The target was a bacteriocin immunity protein, or possibly one domain of it. Proteins of this kind protect bacteria from the antimicrobial toxins they produce.

Target sequence: MVGMAEPNLESLIKDLYNHARHDLSEDLVAALLETAKKLPTTNEQLQAVRLSGLVNRELLLNPKHPAPELLNLARFIKREEAKYRGTATSALMYEELFKML

Its site was a largely helical surface on which nonpolar side chains lay among charged ones. The binder was a nanobody of 124 residues, numbered here sequentially along the chain rather than by an antibody convention. All structures and binding outcomes were computed predictions, not measurements.

Starting nanobody: QVQLQESGGGLEQAGDSLRLSCAASGLDDSINIMGWFRQAPGKEREFVAYIEDVFSDTYYTNSVKGRFTISRDNAKNTVYLQMNSLKPEDTAVYYCARTNKVGGLDREERYDYWGQGTQVTVSS

Co-folded model of the target and the binder:
């Protein structure tokens, strides 16, 4: 799909869960559901960064043929991480992530 | 702590409908996937259906597909099992159960909280 509006985190999680969850580790599937449950009341960008470690680990488990939906989520997370690394809020974001862990 | 209470069981004739309810209390902010299991006399407890609390995805054992519908009302913390076109083979004690796991949800050992069960009896 080219030239369309960027998907949000909720839609990326839903697509991945619906189309590929049976091929994902349980840790990632549980994190996807927990994140989706919290999204209405939490910061989307912080939640996306929180998923980074599990998404990266999942990519390493199947590096040749990752699910397209996993790649879409991973690209979204990288864009959100780049926004925070380029601003004065990067340290605050990492502190909030540690509190969530 | 999570507590589950089933209700709505009874005696029905084949072809009738019945709705079971499962009232839940003590659910936390984590994953709360709810399932129905049943145990007929002299048989092992078997999976019937589950519903997850986020995307409301449902899954059914083959023998009930098209006849039973699982649903939930998050405002009431209640899960329902609508049982249409009842058969004598549906006679069992029906159990509501909860899990915070995401795989293998047709297996009863994945569920950590259980109700006491409600009897459904279907006469021919």
């Amino acid at each position: 799909m080219v030239g369309m509006a960027e998907p949000n985190l909720e839609s990326l999680i839903k697509d991945l869960y619906n189309h590929a969850r049976h091929d994902l580790s349980e840790d990632l599937v549980a994190a996807l559901l927990e994140t989706a449950k919290k999204l209405p009341t939490t910061n989307e960008q912080l939640q996306a960064v929180r998923l980074s470690g599990l998404v990266n680990r999942e990519l390493l488990l199947n590096p040749k043929h990752p699910a397209p939906e996993l790649l879409n989520l991973a690209r979204f997370i990288k864009r959100e991480e780049a926004k925070y690394r380029g601003t004065a809020t990067s340290a605050l974001m990492y502190e909030e992530l540690f509190k969530m862990l | 702590q999570v507590q589950l209470q089933e209700s709505g069981g009874g005696l029905e004739q084949a072809g009738d409908s019945l709705r079971l309810s499962c009232a839940a209390s003590g659910l936390d902010d984590s994953i709360n996937i709810m399932g129905w299991f049943r145990q007929a006399p002299g048989k092992e407890r078997e999976f019937v259906a589950y519903i997850e609390d986020v995307f409301s995805d449902t899954y059914y054992t083959n023998s009930v597909k098209g006849r039973f519908t699982i649903s939930r009302d998050n405002a009431k913390n209640t899960v329902y099992l609508q049982m249409n076109s009842l058969k004598p083979e549906d006679t069992a004690v029906y159990y509501c159960a909860r899990t915070n796991k995401v795989g293998g949800l047709d297996r009863e050992e994945r569920y950590d909280y259980w109700g006491q069960g409600t009897q459904v009896t279907v006469s021919s």

In the starting model, the nanobody's CDR2 loop placed V54 against target L33, A36 and K37, and F55 against target I13, K14, Y17, L33 and A36. Binder D53 and D57 formed salt bridges with target K37 and R21. CDR1 contributed S30 and I31, while CDR3 contributed V102 and a salt bridge from R110 to target E26. Each mutant was made from the working design, the best one up to that point, and compared with it. All mutations were in the nanobody.

I31M+V102I altered two nonpolar contacts: I31 in CDR1 had rested on target A30, L33 and E34, and V102 in CDR3 on target E26, V29 and A30. With the pair in place, predicted binding was weaker than for the working design. The mutant could not be placed reliably on the target. Either longer side chain may have fitted the helix less well.

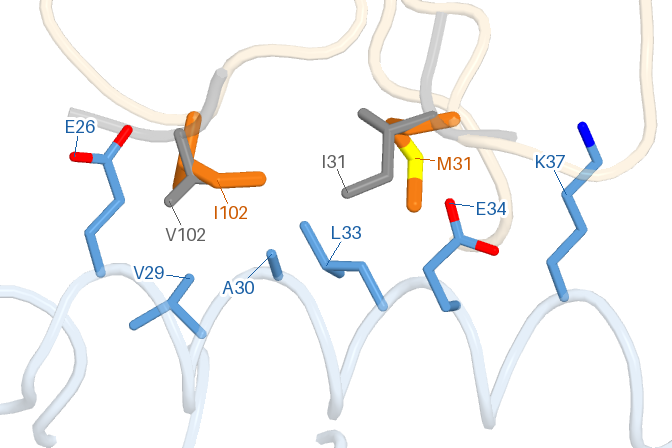
V102I and I31M beside target E26, V29, A30, L33, E34 and K37, with old side chains in gray, new ones in orange and target residues in blue. The close-ups each come from a single predicted structure, whose polar contacts are dashed; a bond that most other predictions lack is treated as absent in the text.

D28L replaced a CDR1 aspartate that only grazed target K37. The mutation weakened predicted binding, and the model settled on no dependable arrangement. Losing a negative charge near the lysine may have mattered, although so marginal a contact explained little.

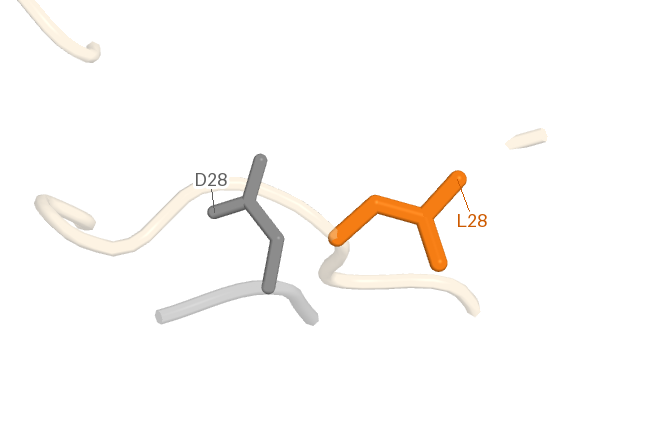
D28L, with no target residue near enough to be drawn.

D29H+N32D changed two other CDR1 residues at the fringe of target K37, in effect moving a negative charge along the loop. Set against the working design, this mutant was computed to be a weaker binder. Its position on the target was uncertain, and the contacts offered no explanation.

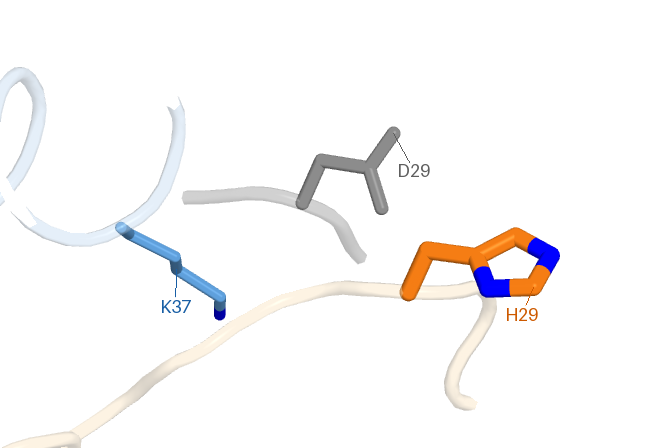
D29H near target K37, with the mutant laid onto the earlier design's pose.

D29F+S30N put an aromatic ring in place of the same peripheral aspartate and lengthened S30, which made a backbone hydrogen bond with target K37. The predictions made this a looser binder, with no trustworthy pose. Since a backbone bond depends on the course of the chain, a change in loop shape was one possible cause.

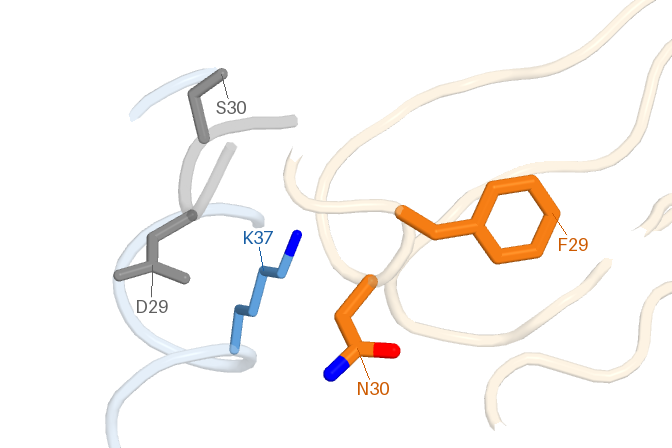
S30N and D29F near target K37, superimposed on the earlier design's pose.

E52F replaced a CDR2 glutamate that lightly touched target Y17 and L33. Predicted affinity declined, and no clear binding mode emerged. Although tyrosine and leucine can be good partners for an aromatic ring, this position may have lacked room for one or needed its acidic group.

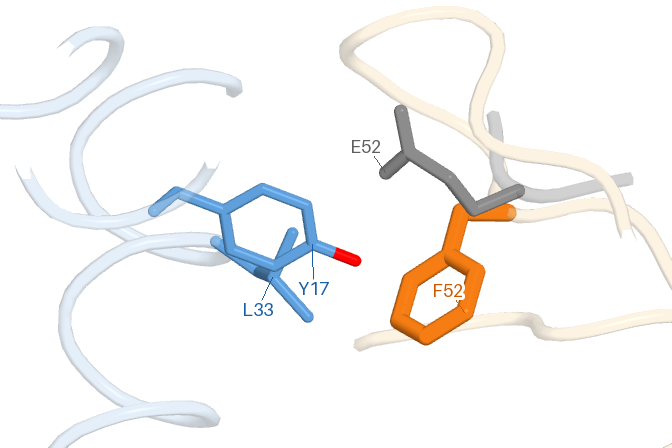
E52F beside target Y17 and L33.

I33W+E52M tried methionine in place of that glutamate, together with tryptophan at CDR1 position 33, where isoleucine had no lasting contact with the target. Modelled binding was weaker than for the working design, and the complex was poorly defined. A nonpolar residue at 52 had again brought no benefit, though the bulky tryptophan could equally have disturbed the loops.

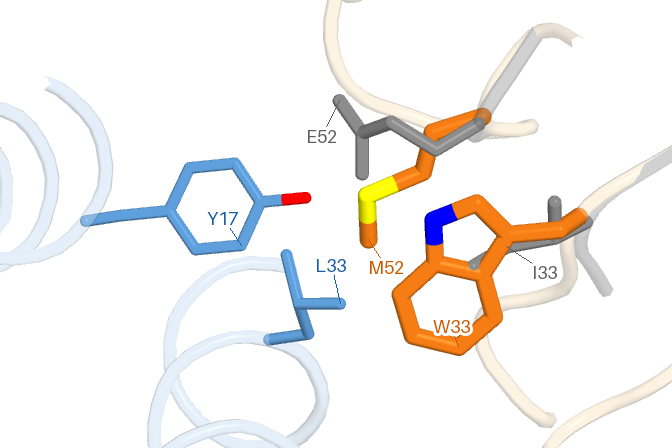
E52M and I33W with target Y17 and L33, the mutant overlaid on the earlier design's pose.

D53G+G103A removed the CDR2 aspartate that paired with target K37 and added a methyl group to a CDR3 glycine that skimmed target E26. The combination weakened predicted binding and left the pose unresolved. Loss of the salt bridge was a plausible cause, but the two mutations were not separated.

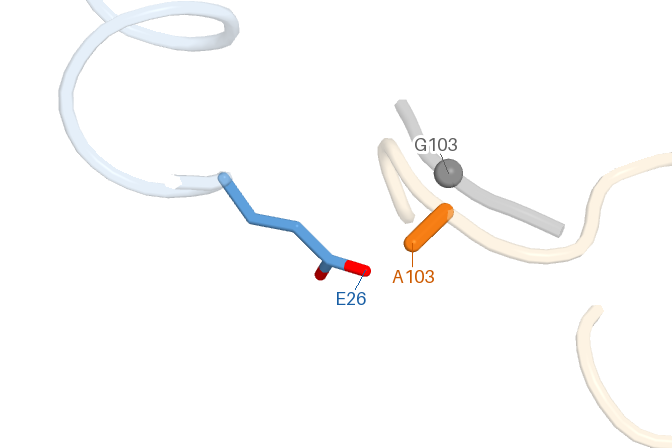
G103A near target E26, with the mutant placed on the earlier design's pose.

V54I added one carbon to a valine seated against target L33, A36 and K37. The mutant was predicted to be a weaker binder than the working design, and it could not be docked with confidence. Such sensitivity to a small addition suggested that valine already filled the available space.

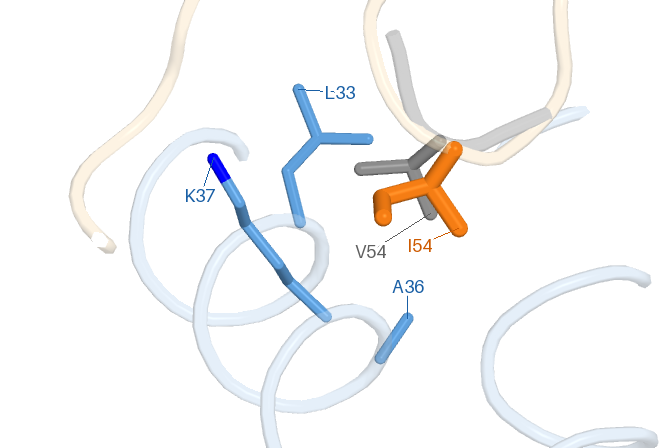
V54I against target L33, A36 and K37.

G103L gave a large aliphatic side chain to the CDR3 glycine at the edge of target E26. The mutation was predicted to make the nanobody a far tighter binder. L103 lay against target R21, E26 and V29 and made a backbone hydrogen bond with E26. Neighboring V102 gained its own backbone bond to E26 and reached target L33, while I31 lost contact with target A30. Leucine probably covered a surface that glycine had left bare, formed by V29 and the hydrocarbon portions of the two charged side chains. This mutant became the working design.

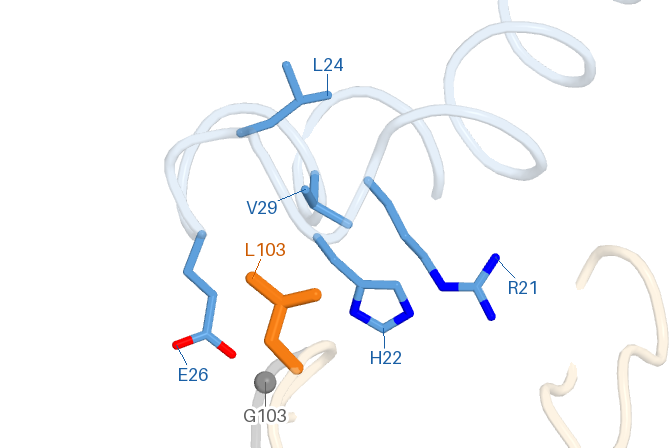
G103L among target R21, H22, L24, E26 and V29.

I31W+D57E enlarged I31, now resting on target L33 and E34, and lengthened D57 in CDR2, which in this design only brushed target Y17, N18 and R21. Predicted affinity declined. W31 had the same partners as isoleucine and E57 settled against Y17 and N18, but binder V54 lost contact with target K37. The indole ring may have displaced the adjacent loop without finding new surface of its own.

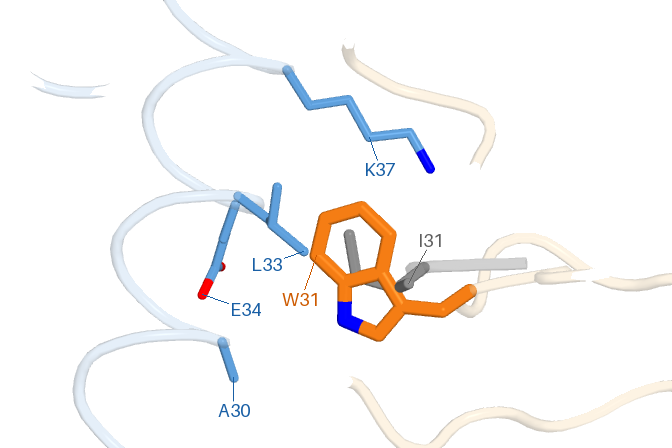
I31W beside target A30, L33, E34 and K37.

I31F+F55Y placed a smaller ring at 31 and added a hydroxyl to F55, which was nestled among target I13, K14, Y17, L33 and A36. With these mutations, predicted binding was far weaker than for the working design, and no reliable pose remained. Burying a hydroxyl in mostly nonpolar surroundings is costly, although the ring at 31 may have shared the blame.

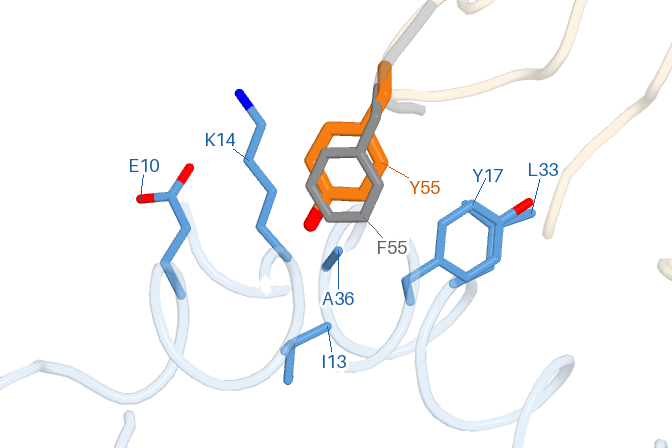
F55Y among target E10, I13, K14, Y17, L33 and A36.

D57E+G104N again lengthened the aspartate bordering target Y17, N18 and R21, this time along with a change to a CDR3 glycine that made no persistent target contact. The pair strengthened predicted binding. E57 rested on N18, while N104 had no regular partner on the target. Glutamate's longer reach may have helped, or asparagine may have restrained the loop, but neither was tested alone. Both were carried into the working design.

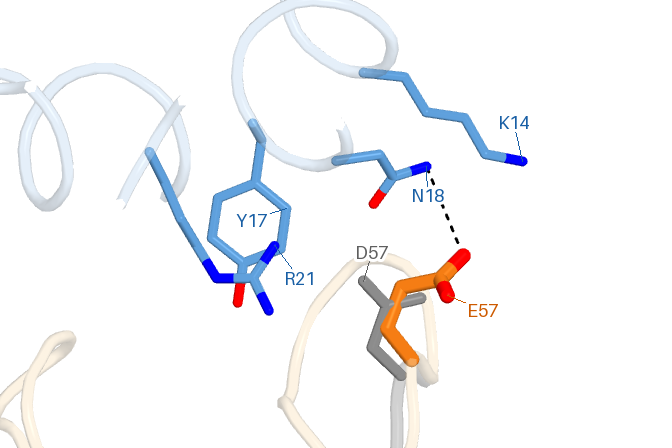
D57E near target K14, Y17, N18 and R21.

F55S+L103I removed the ring lying among target I13, K14, Y17, L33 and A36, and moved the branch point of the leucine that covered target R21, E26 and V29. Against the working design, the mutant was computed to be a far weaker binder, with no well-defined placement. Serine could scarcely fill the space left by phenylalanine, a likely cost that obscured any effect of the isoleucine.

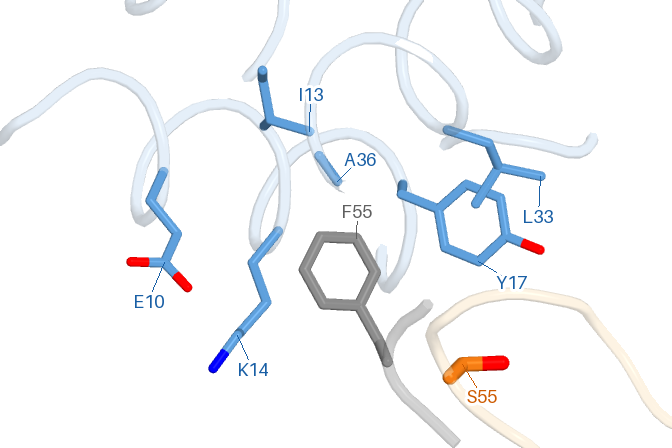
F55S with target E10, I13, K14, Y17, L33 and A36.

D28E+E52D lengthened the aspartate at the margin of target K37 and shortened the glutamate that by now lay against target Y17. The predicted binding was neither appreciably tighter nor looser. E28 made no consistent contact and D52 stayed on Y17, while binder I31 regained target A30 and E57 reached Y17. With both charges preserved, the changes in length appeared to be tolerated. The working design was left unchanged.

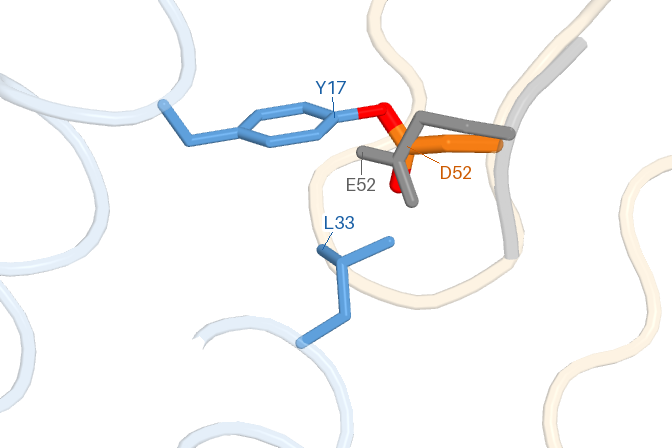
E52D beside target Y17 and L33.

Y59Q+L103N replaced a CDR2 tyrosine that leaned on target R21 and hydrogen-bonded to it, along with the leucine spanning target R21, E26 and V29. Predicted affinity declined. Q59 did not hold on to the target, N103 touched only E26, and the backbone bonds from 102 and 103 to E26 disappeared, although I31 recovered target A30. Asparagine is close to leucine in size, so its retreat suggested that this patch preferred a nonpolar partner. Losing the tyrosine could also have contributed.

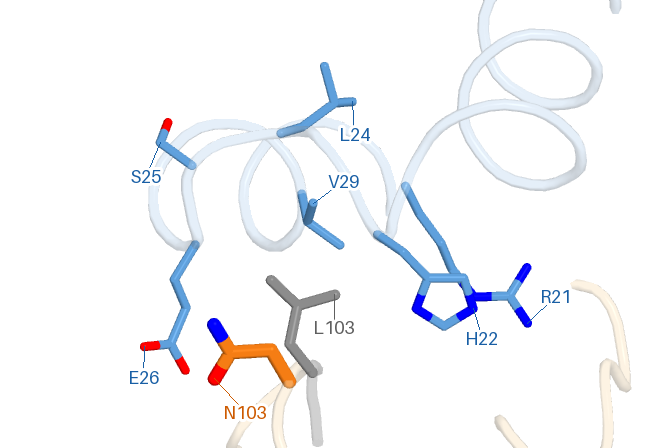
L103N among target R21, H22, L24, S25, E26 and V29.

E52D+E57I shortened the glutamate on target Y17 and put isoleucine in place of the glutamate on target N18. With both present, modelled binding was stronger than for the working design. D52 kept Y17, and I57 spread across target K14, Y17 and N18. Elsewhere, binder Y50 gained a hydrogen bond to target R21, I31 exchanged target L33 for A30, and F55 lost Y17. Because E52D had made little difference alongside D28E, isoleucine was the likelier contributor, perhaps by covering the tyrosine ring and the lysine's hydrocarbon stem. Both mutations entered the working design.

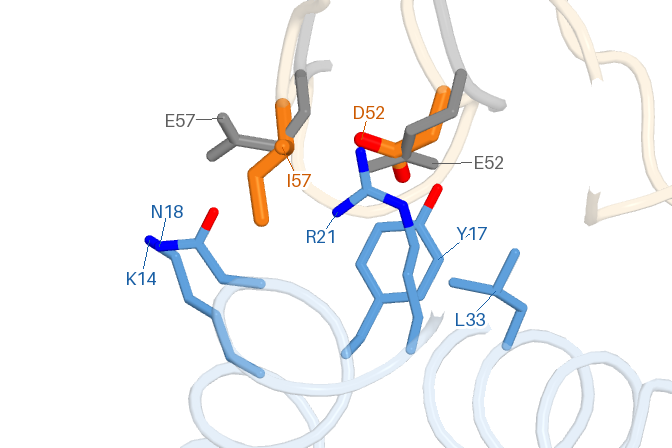
E57I and E52D with target K14, Y17, N18, R21 and L33.

V54T+I57L introduced a hydroxyl into the valine on target L33, A36 and K37, and rearranged the branching of the isoleucine on target K14, Y17 and N18. Together they weakened predicted binding. T54 lost L33 and L57 lost K14, even though binder D53 drew against K37 and F55 regained Y17. Threonine's polarity and leucine's different shape could each have loosened the fit.

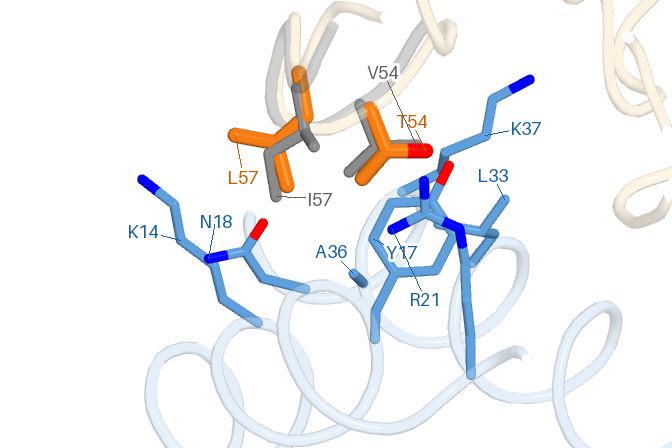
I57L and V54T with target K14, Y17, N18, R21, L33, A36 and K37.

The best design overall therefore carried E52D+D57I+G103L+G104N. It was predicted to bind far better than the starting nanobody, with a confidently modelled interface.

Final nanobody: QVQLQESGGGLEQAGDSLRLSCAASGLDDSINIMGWFRQAPGKEREFVAYIDDVFSITYYTNSVKGRFTISRDNAKNTVYLQMNSLKPEDTAVYYCARTNKVLNLDREERYDYWGQGTQVTVSS

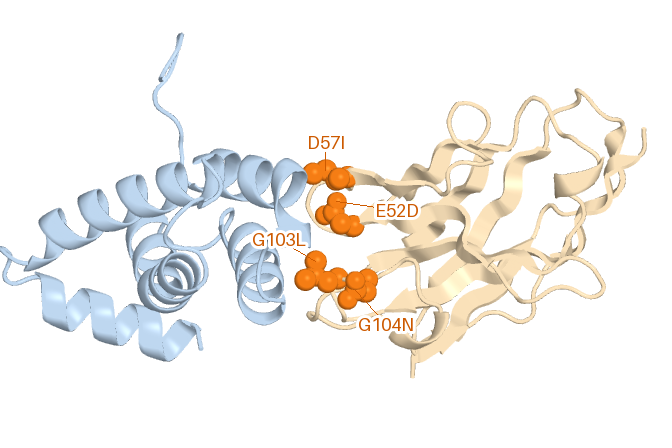
The final complex, with the target in pale blue, the binder in pale orange and the side chains that differ from the start as orange spheres.

For this target, the predictions favored closely fitted nonpolar side chains surrounded by polar contacts. The clearest preference was for leucine at binder position 103, covering target R21, E26 and V29, with V102 beside it and both making backbone bonds to E26. In CDR2 they favored valine at 54 against target L33, A36 and K37, phenylalanine at 55 against I13, K14, L33 and A36, and probably isoleucine at 57 across K14, Y17 and N18. Binder I31 rested on target A30 and E34, and either acidic residue served at 52. Around these lay the salt bridges from binder D53 to target K37 and from R110 to E26, and the hydrogen bonds from S30 to K37 and from Y50 to R21.

The predictions argued against extra bulk at 54, phenylalanine at 52 and leucine at 28. Less directly, since the mutations came in pairs, they also disfavored larger residues at 31, polar groups at 54, 55 or 103, and loss of the charge at 53.